Designing a nanobody against a Flavobacteriales sulfurtransferase

Target sulfurtransferase: MKATIIDVRTVEEFKQSSVQGSLNIPVQEIVQHAEEIKNMEGPIIFCCKSGHRSGLATDYFKGLGVDCSNGGSWLDLM

Starting nanobody, numbered sequentially: DVQLQASGGGSVQAGGSLRLSCVASQNVFDTPIVGWYRQVPGSQRERVALIVDGITIYAGSVEGRFTISRDNAKNSIYLQMNNLKPEDSAVYYCRAKGRGDYWGQGTQVTVSS

The predicted pose of the binder on its target:
Amino acid sequence: MKATIIDVRTVEEFKQSSVQGSLNIPVQEIVQHAEEIKNMEGPIIFCCKSGHRSGLATDYFKGLGVDCSNGGSWLDLM
Amino acid sequence: DVQLQASGGGSVQAGGSLRLSCVASQNVFDTPIVGWYRQVPGSQRERVALIVDGITIYAGSVEGRFTISRDNAKNSIYLQMNNLKPEDSAVYYCRAKGRGDYWGQGTQVTVSS
């Protein structure tokens, strides 16, 4: 199964530069997308600027049983 | 200091296979991000395959043909490359990124049609 990269930075940050093929769901909105994320095929890698926001998202979704990891900075995934 | 050594490149005809190896002088492949990049002269290095805290990602152009693996006991990562295409010709670099960011010196892969 193919992993999905979710960038939890703001829309403005994402539009300036981002990993090709990644989705943007800002961390402030991520819980509203919980059912969508739980239903995605394959594992999920969260990323952000420094790894802090993506770490929060990772912890939350691991608690829901989602196969996911903290990819840290989006720059390290390019 | 940590050193990564990539090997296993060579020349092969299209449709062939190669297996790349990258060995570390220390146990650094338990870092959050390990994997392989490639570069054609005059272009930016591009991601080929990574293991991100246990989850693998592949470039779309190699998906289904390449497989990354890790053997922590041997301080090594590997890239199995099947059904090679001329477009896969490049220098392949291994990487380990955690607190430090370590790169191998590269190994040349040349695929002829």

Every structure and binding outcome here comes from computation, not measurement.

Problem. The binder's Val52, in CDR2, packs against target Ile45 and Leu77, and its backbone hydrogen-bonds to target Ser69. Assume V52H is introduced. Is binding predicted to drop?

Solution. Yes, sharply, and no reliable complex emerges. A larger, polar ring probably fits this hydrophobic patch poorly. The starting design remains the parent, the best design so far.

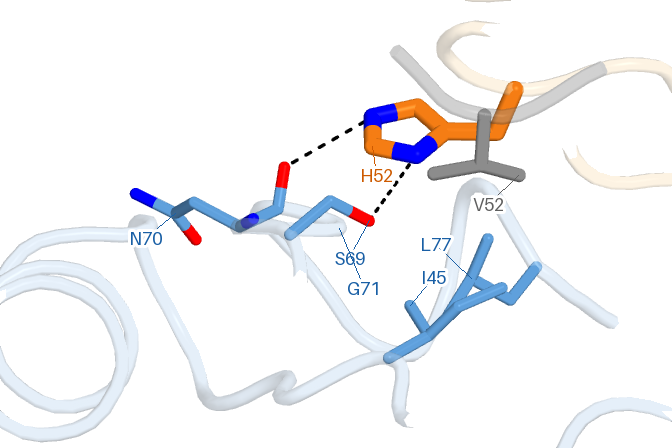
V52H near target Ile45, Ser69 and Leu77, with the old side chain gray, the new one orange and target residues blue. These views use one predicted model apiece and draw its polar contacts as dashes; only those that persist from model to model count as bonds in the text.

Problem. Binder Ile55, in CDR2, rests against target Pro43, Ile45, Cys68 and Ser69. How does I55Y change affinity?

Solution. It probably lowers it, and the binding mode becomes uncertain. Tyrosine may be too bulky here. The parent stays.

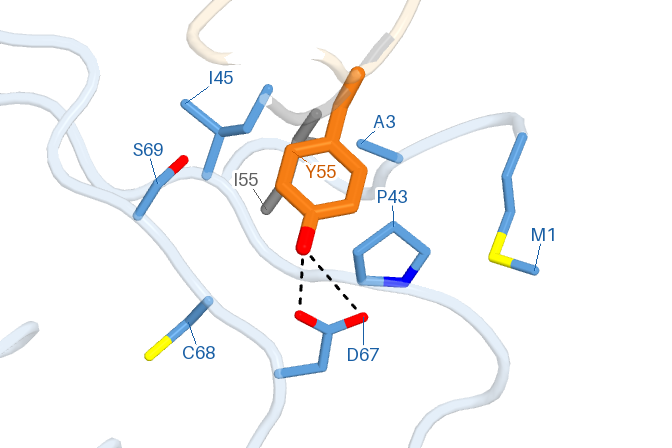
I55Y near target Pro43, Ile45 and Ser69.

Problem. Binder Ile33 in CDR1 and Arg95 in CDR3 contact target Asp76, the arginine through a salt bridge. Binder Leu50 meets target Leu77, and binder Asp53 meets target Ser69. Characterise the outcome of I33V+L50F+D53E+R95N.

Solution. Predicted binding is greatly impaired, with no dependable pose, and the candidate is dropped. Lost charge pairing or crowding by phenylalanine could contribute, but no mutation is isolated.

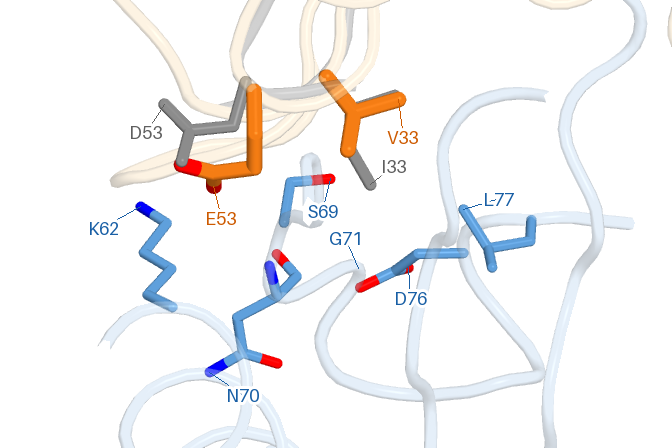
D53E and I33V laid onto the parent's pose, near target Ser69, Asp76 and Leu77.

Problem. Binder Asp30 and Gly54 make no lasting contact, while Ile55 and Ile57 both lean on target Ile45. Does D30N+G54D+I55A+I57L bind less or more avidly than the parent?

Solution. About equally, by prediction, so the parent stays. Binder Ala55 keeps target Pro43 and Ile45, Leu57 adds target Ile5, Asp54 grazes target Ser69, and Asn30 stays free. Binder Arg95 loses its hydrogen bond to the target backbone. Gains and losses may cancel.

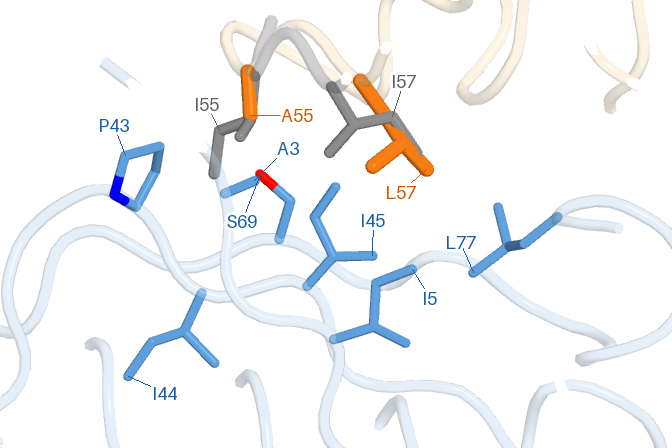
I55A and I57L near target Ile5, Pro43 and Ile45.

Problem. Binder Arg95 and Lys97 form salt bridges with target Asp76, which Ile33 also touches, and Ile57 meets target Ile45. Assume I33L+I57V+R95M+K97L is introduced. Is binding predicted to drop?

Solution. Yes, steeply, with no trustworthy pose. Stripping the positive charges that face an aspartate is a plausible cause, though untested alone. The parent is kept.

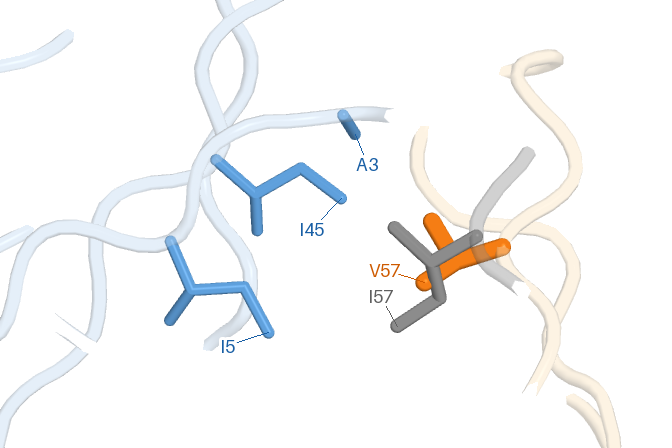
I57V near target Ala3, Ile5 and Ile45.

Problem. Binder Asp53, in CDR2, packs against target Ser69. How does D53G change affinity?

Solution. It probably raises it, and this candidate becomes the parent. Gly53 only brushes target Ser69, and binder Arg95 loses its hydrogen bond to the target backbone. The contacts do not explain the gain; glycine may let the loop turn more easily.

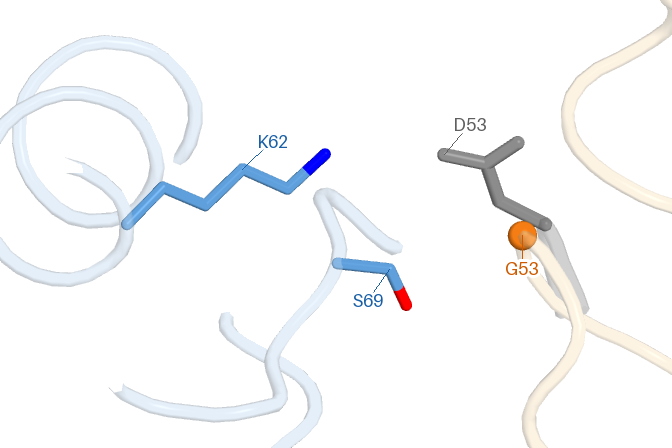
D53G near target Lys62 and Ser69.

Problem. Binder Ile55 now lies against target Pro43, Ile45 and Cys68. Characterise the outcome of I55G.

Solution. Predicted binding is impaired, so the parent stays. Gly55 only skims target Met1, Ala3 and Pro43. Binder Thr56 and Tyr37 gain hydrogen bonds to target Met1 and Met78 respectively, while binder Val52 and Arg47 lose backbone bonds to target Ser69 and Met78. In this setting, the new bonds apparently cannot repay the losses.

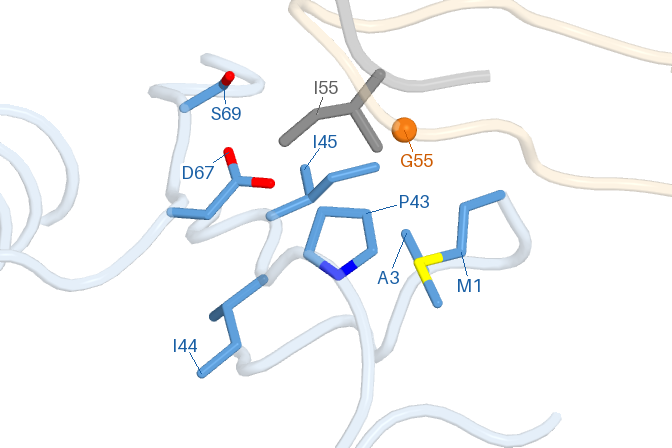
I55G near target Met1, Ala3, Pro43 and Ile45.

Problem. Binder Asp101, in CDR3, has no persistent target contact. Does D101F bind less or more avidly than the parent?

Solution. Less avidly, by prediction, and it is set aside. Phe101 just reaches target Asp76. Binder Tyr37 switches its hydrogen bond from target Asp76 to Met78, and binder Arg47 and Val52 lose backbone bonds. The ring seems to disturb more than it adds.

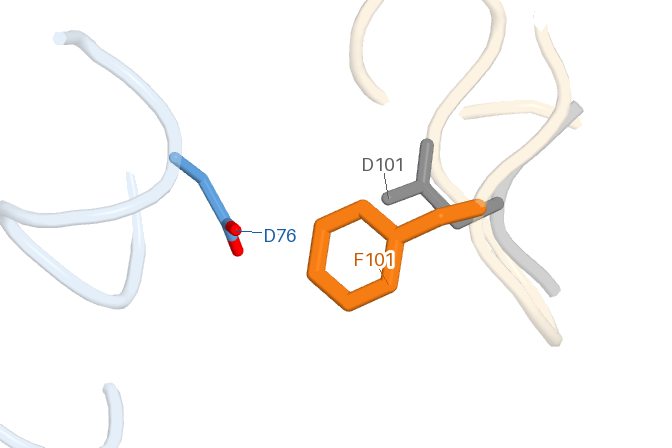
D101F near target Asp76, with the old binder laid onto the new pose.

Problem. Binder Gly54 and Asp101 lack steady contacts, Ile55 covers target Pro43, Ile45 and Cys68, and Thr56 grazes target Ala3. Assume G54T+I55G+T56E+D101F is introduced. Is binding predicted to drop?

Solution. No, it is predicted to rise, giving a new parent. Binder Glu56 pairs backbone to backbone with target Met1 and Ala3, and its side chain also bonds to the Met1 backbone. Binder Thr54 hydrogen-bonds to target Asp67, Ile57 gains target Ile5, and Tyr37 moves to target Met78. Gly55 and Phe101 touch only lightly. Each was unfavorable alone, so context matters: glycine may let CDR2 lie along the target's first strand, which could pay off with suitable neighbors.

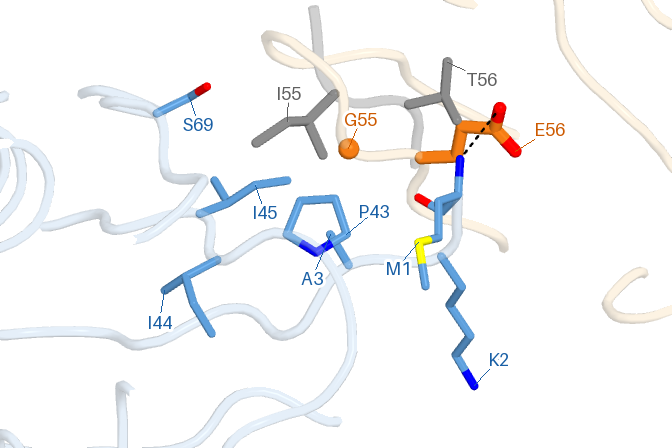
I55G and T56E near target Met1, Lys2 and Ala3.

Problem. Binder Leu50 packs against target Leu77, Gly53 and Gly55 skim the surface, and Arg95 bonds to the backbone of target Asp76. How does L50I+G53D+G55A+R95G change affinity?

Solution. It probably lowers it greatly, leaving no credible pose. Losing the arginine or stiffening CDR2 could each matter. The parent stands.

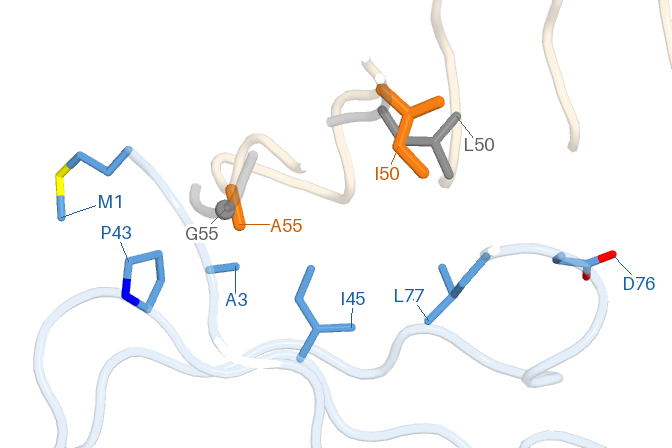
G55A and L50I near target Pro43, Ile45 and Leu77.

Problem. Binder Gly55, Glu56 and Ile57 follow the target strands carrying Met1, Ile5 and Ile45, while Lys97 pairs with target Asp76. Characterise the outcome of G55E+E56L+I57L+K97R.

Solution. Predicted binding is severely impaired, without a reliable pose, and the parent stays. Glutamate at 55 would bring charge to a largely nonpolar surface, though the other mutations may share the blame.

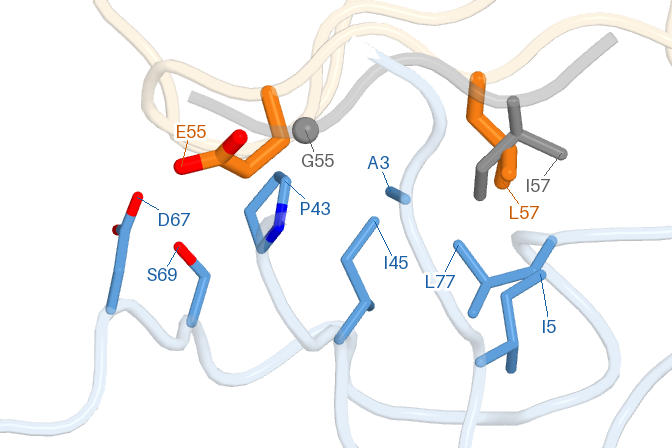
G55E and I57L near target Ile5, Pro43 and Ile45.

Problem. Binder Thr54 bonds to target Asp67, Phe101 grazes target Asp76, and Pro32 and Gly100 have no regular partners. Does P32K+T54K+G100L+F101D bind less or more avidly than the parent?

Solution. Less avidly, by prediction, so it is discarded. Binder Lys54 only brushes target Asp67, and Lys32 skims target Asn70 to Gly72. Leu100 and Asp101 make no steady contact. Binder Arg95 regains a salt bridge to target Asp76, apparently too little to offset the losses.

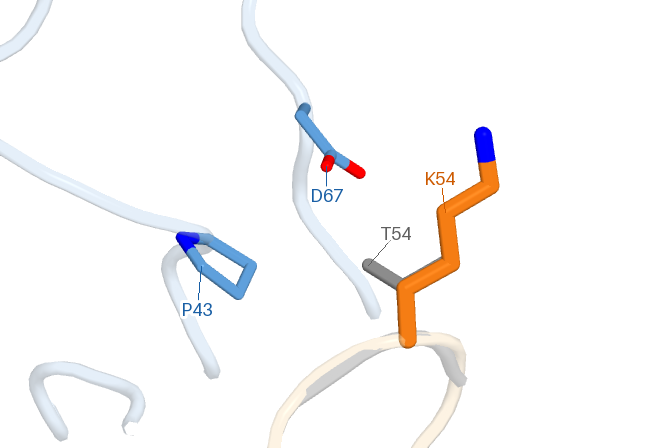
T54K near target Pro43 and Asp67.

Problem. In CDR1, binder Ile33 lightly touches target Gly71, Asp76 and Leu77, while Asp30, Pro32 and Val34 make no lasting contact. Assume D30G+P32K+I33V+V34S is introduced. Is binding predicted to drop?

Solution. No, it is predicted to rise substantially, and this becomes the parent. Binder Val33 and Ile57 now pack against target Leu77, while the other mutated residues still lack steady contacts. A reshaped CDR1 may seat the hydrophobic surfaces better, but the credit belongs to the set.

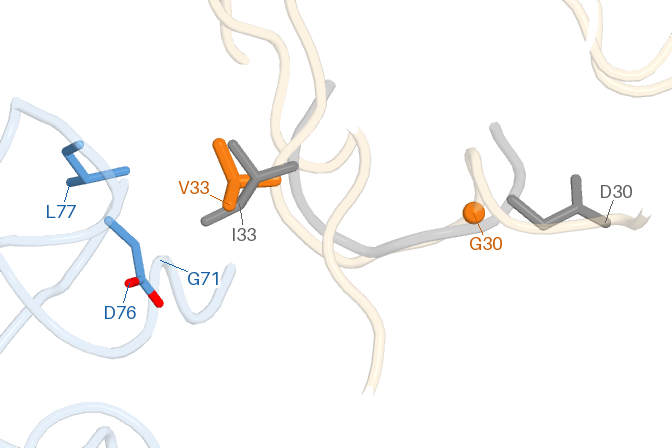
I33V and D30G, with target Gly71, Asp76 and Leu77.

Problem. Binder Val33 sits against target Leu77. How does V33Y change affinity?

Solution. It probably lowers it greatly, and valine stays. Tyr33 adds hydrogen bonds to the backbone of target Gly71 and Gly72, but binder Ile57 loses target Leu77 and binder Thr54 loses a backbone bond to target Met1. The large ring likely pushes CDR2 out of place.

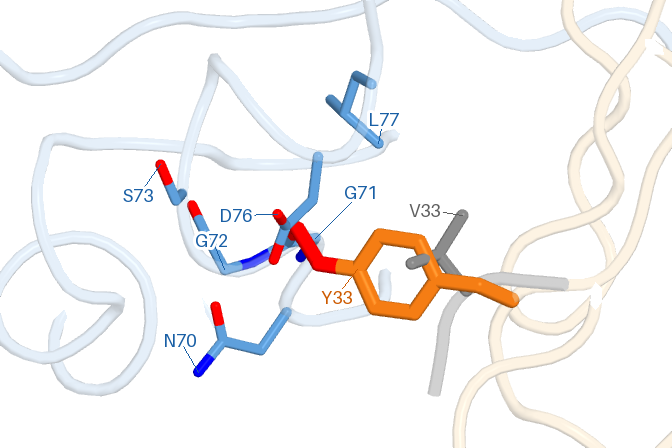
V33Y near target Gly71, Gly72 and Leu77.

Problem. Binder Glu56 pairs through its backbone with target Met1 and Ala3, and its side chain also bonds to Met1. Characterise the outcome of E56I.

Solution. Predicted binding is impaired, so glutamate stays. Ile56 keeps the backbone pairing and packing but cannot make the side-chain bond, and binder Thr54 loses its bond to target Met1. The carboxylate probably helps anchor the end of the target chain.

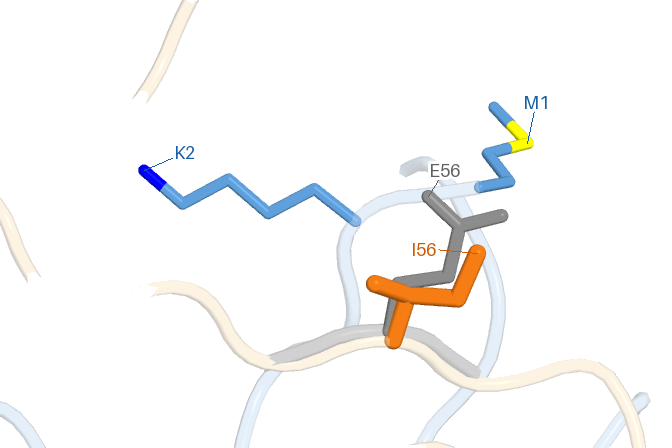
E56I near target Met1 and Lys2.

Problem. Binder Gly53 grazes target Ser69, Thr54 bonds to target Met1 and Asp67, Glu56 holds target Met1, and Phe101 now packs against target Asp76. Does G53D+T54K+E56I+F101E bind less or more avidly than the parent?

Solution. Far less avidly, by prediction, and the parent stays. Binder Asp53 packs against target Ser69, but Lys54 loses the threonine's bonds, Ile56 keeps only backbone pairing, and Glu101 has no steady partner. Binder Val33 and Ile57 both release target Leu77, suggesting a generally looser fit.

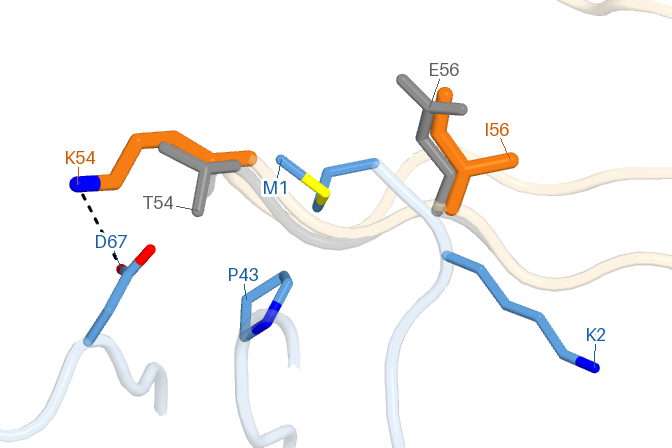
E56I and T54K near target Met1, Pro43 and Asp67.

Problem. The same binder residues, with the same contacts, are changed in G53D+T54N+E56I+F101D. Assume these are introduced. Is binding predicted to drop?

Solution. Yes, heavily, and the parent is retained. Binder Asp53 bonds to target Ser69 and Arg95 bridges to target Asp76. However, Asn54 and Ile56 give up hydrogen bonds, Asp101 sits free, and binder Val33 and Tyr37 leave target Leu77 and Met78. The new polar contacts seem a poor trade.

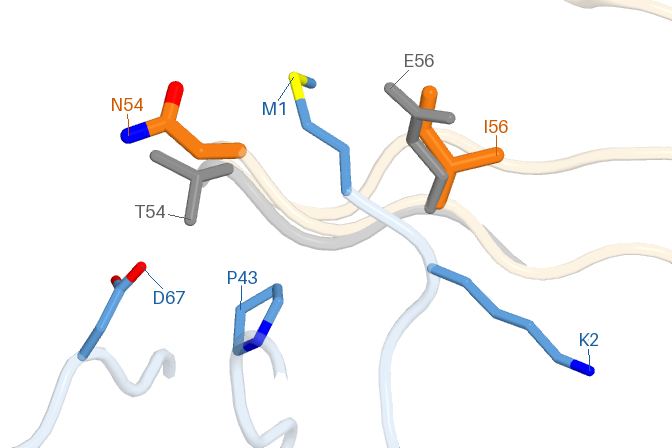
E56I and T54N near target Met1, Pro43 and Asp67.

Problem. Binder Leu50 and Val52 meet target Leu77 and Ile45 respectively, Gly55 skims target Pro43, and Lys97 pairs with target Asp76. How does L50G+V52I+G55D+K97D change affinity?

Solution. It probably lowers it drastically, with no convincing pose. Lost leucine packing and an acid facing an acid are both plausible causes. The parent remains.

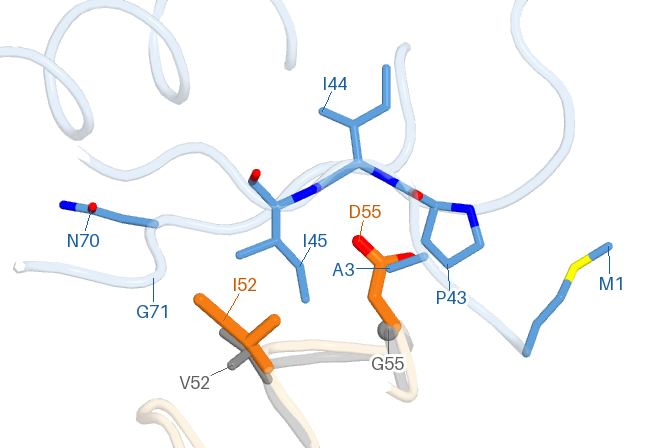
V52I and G55D laid onto the parent's pose, near target Pro43 and Ile45.

Problem. Binder Thr54 hydrogen-bonds to target Asp67 and pairs through its backbone with target Met1. Characterise the outcome of T54R.

Solution. Predicted binding is essentially unchanged, and the parent is kept. Arg54 preserves the backbone bond and forms a salt bridge with target Asp67, so one polar contact apparently substitutes for another.

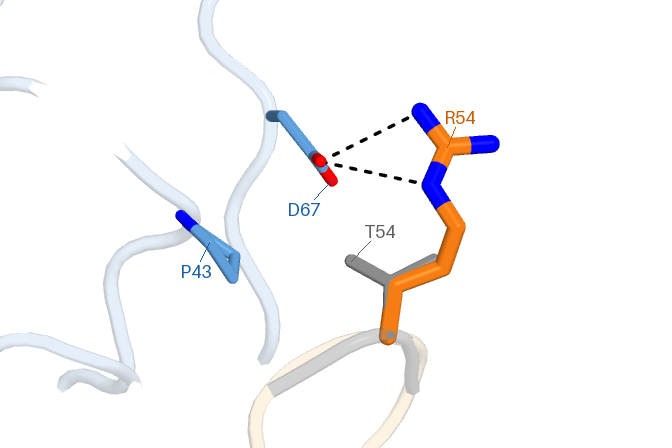
T54R near target Pro43 and Asp67.

The best design overall carries D30G+P32K+I33V+V34S+D53G+G54T+I55G+T56E+D101F. It is predicted to bind far better than the start, with a confidently modelled interface.

Final nanobody: DVQLQASGGGSVQAGGSLRLSCVASQNVFGTKVSGWYRQVPGSQRERVALIVGTGEIYAGSVEGRFTISRDNAKNSIYLQMNNLKPEDSAVYYCRAKGRGFYWGQGTQVTVSS

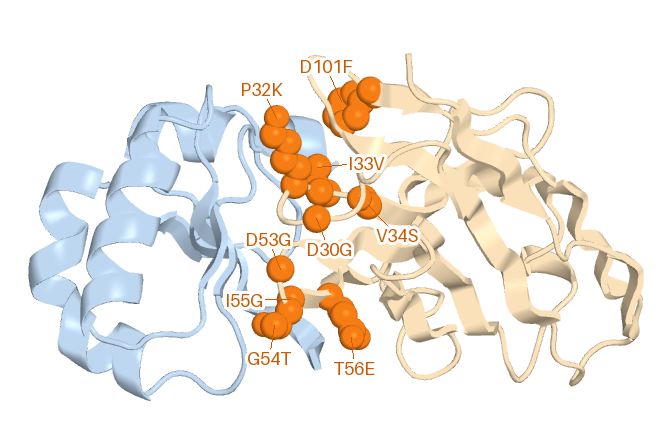
The final complex, with the target pale blue, the binder pale orange and side chains that differ from the start as orange spheres.

The predictions favor compact hydrophobic side chains at binder positions 33, 50, 52 and 57, covering target Ile5, Ile45 and Leu77. They favor CDR2 pairing with target Met1 and Ala3, with glutamate at 56, threonine or arginine at 54 facing target Asp67, and glycine at 53. Glycine at 55 and phenylalanine at 101 are favored only in combination with other mutations.

The modelled interface also uses binder Arg95 and Lys97 at target Asp76, framework Tyr37 and Arg47 at target Met78, and framework Glu63 at target Lys2. The predictions disfavor the larger rings tried at binder positions 33, 52 and 55 and isoleucine at 56. Removing the positive charges at 95 and 97 also looks risky, though it was only tried alongside other mutations.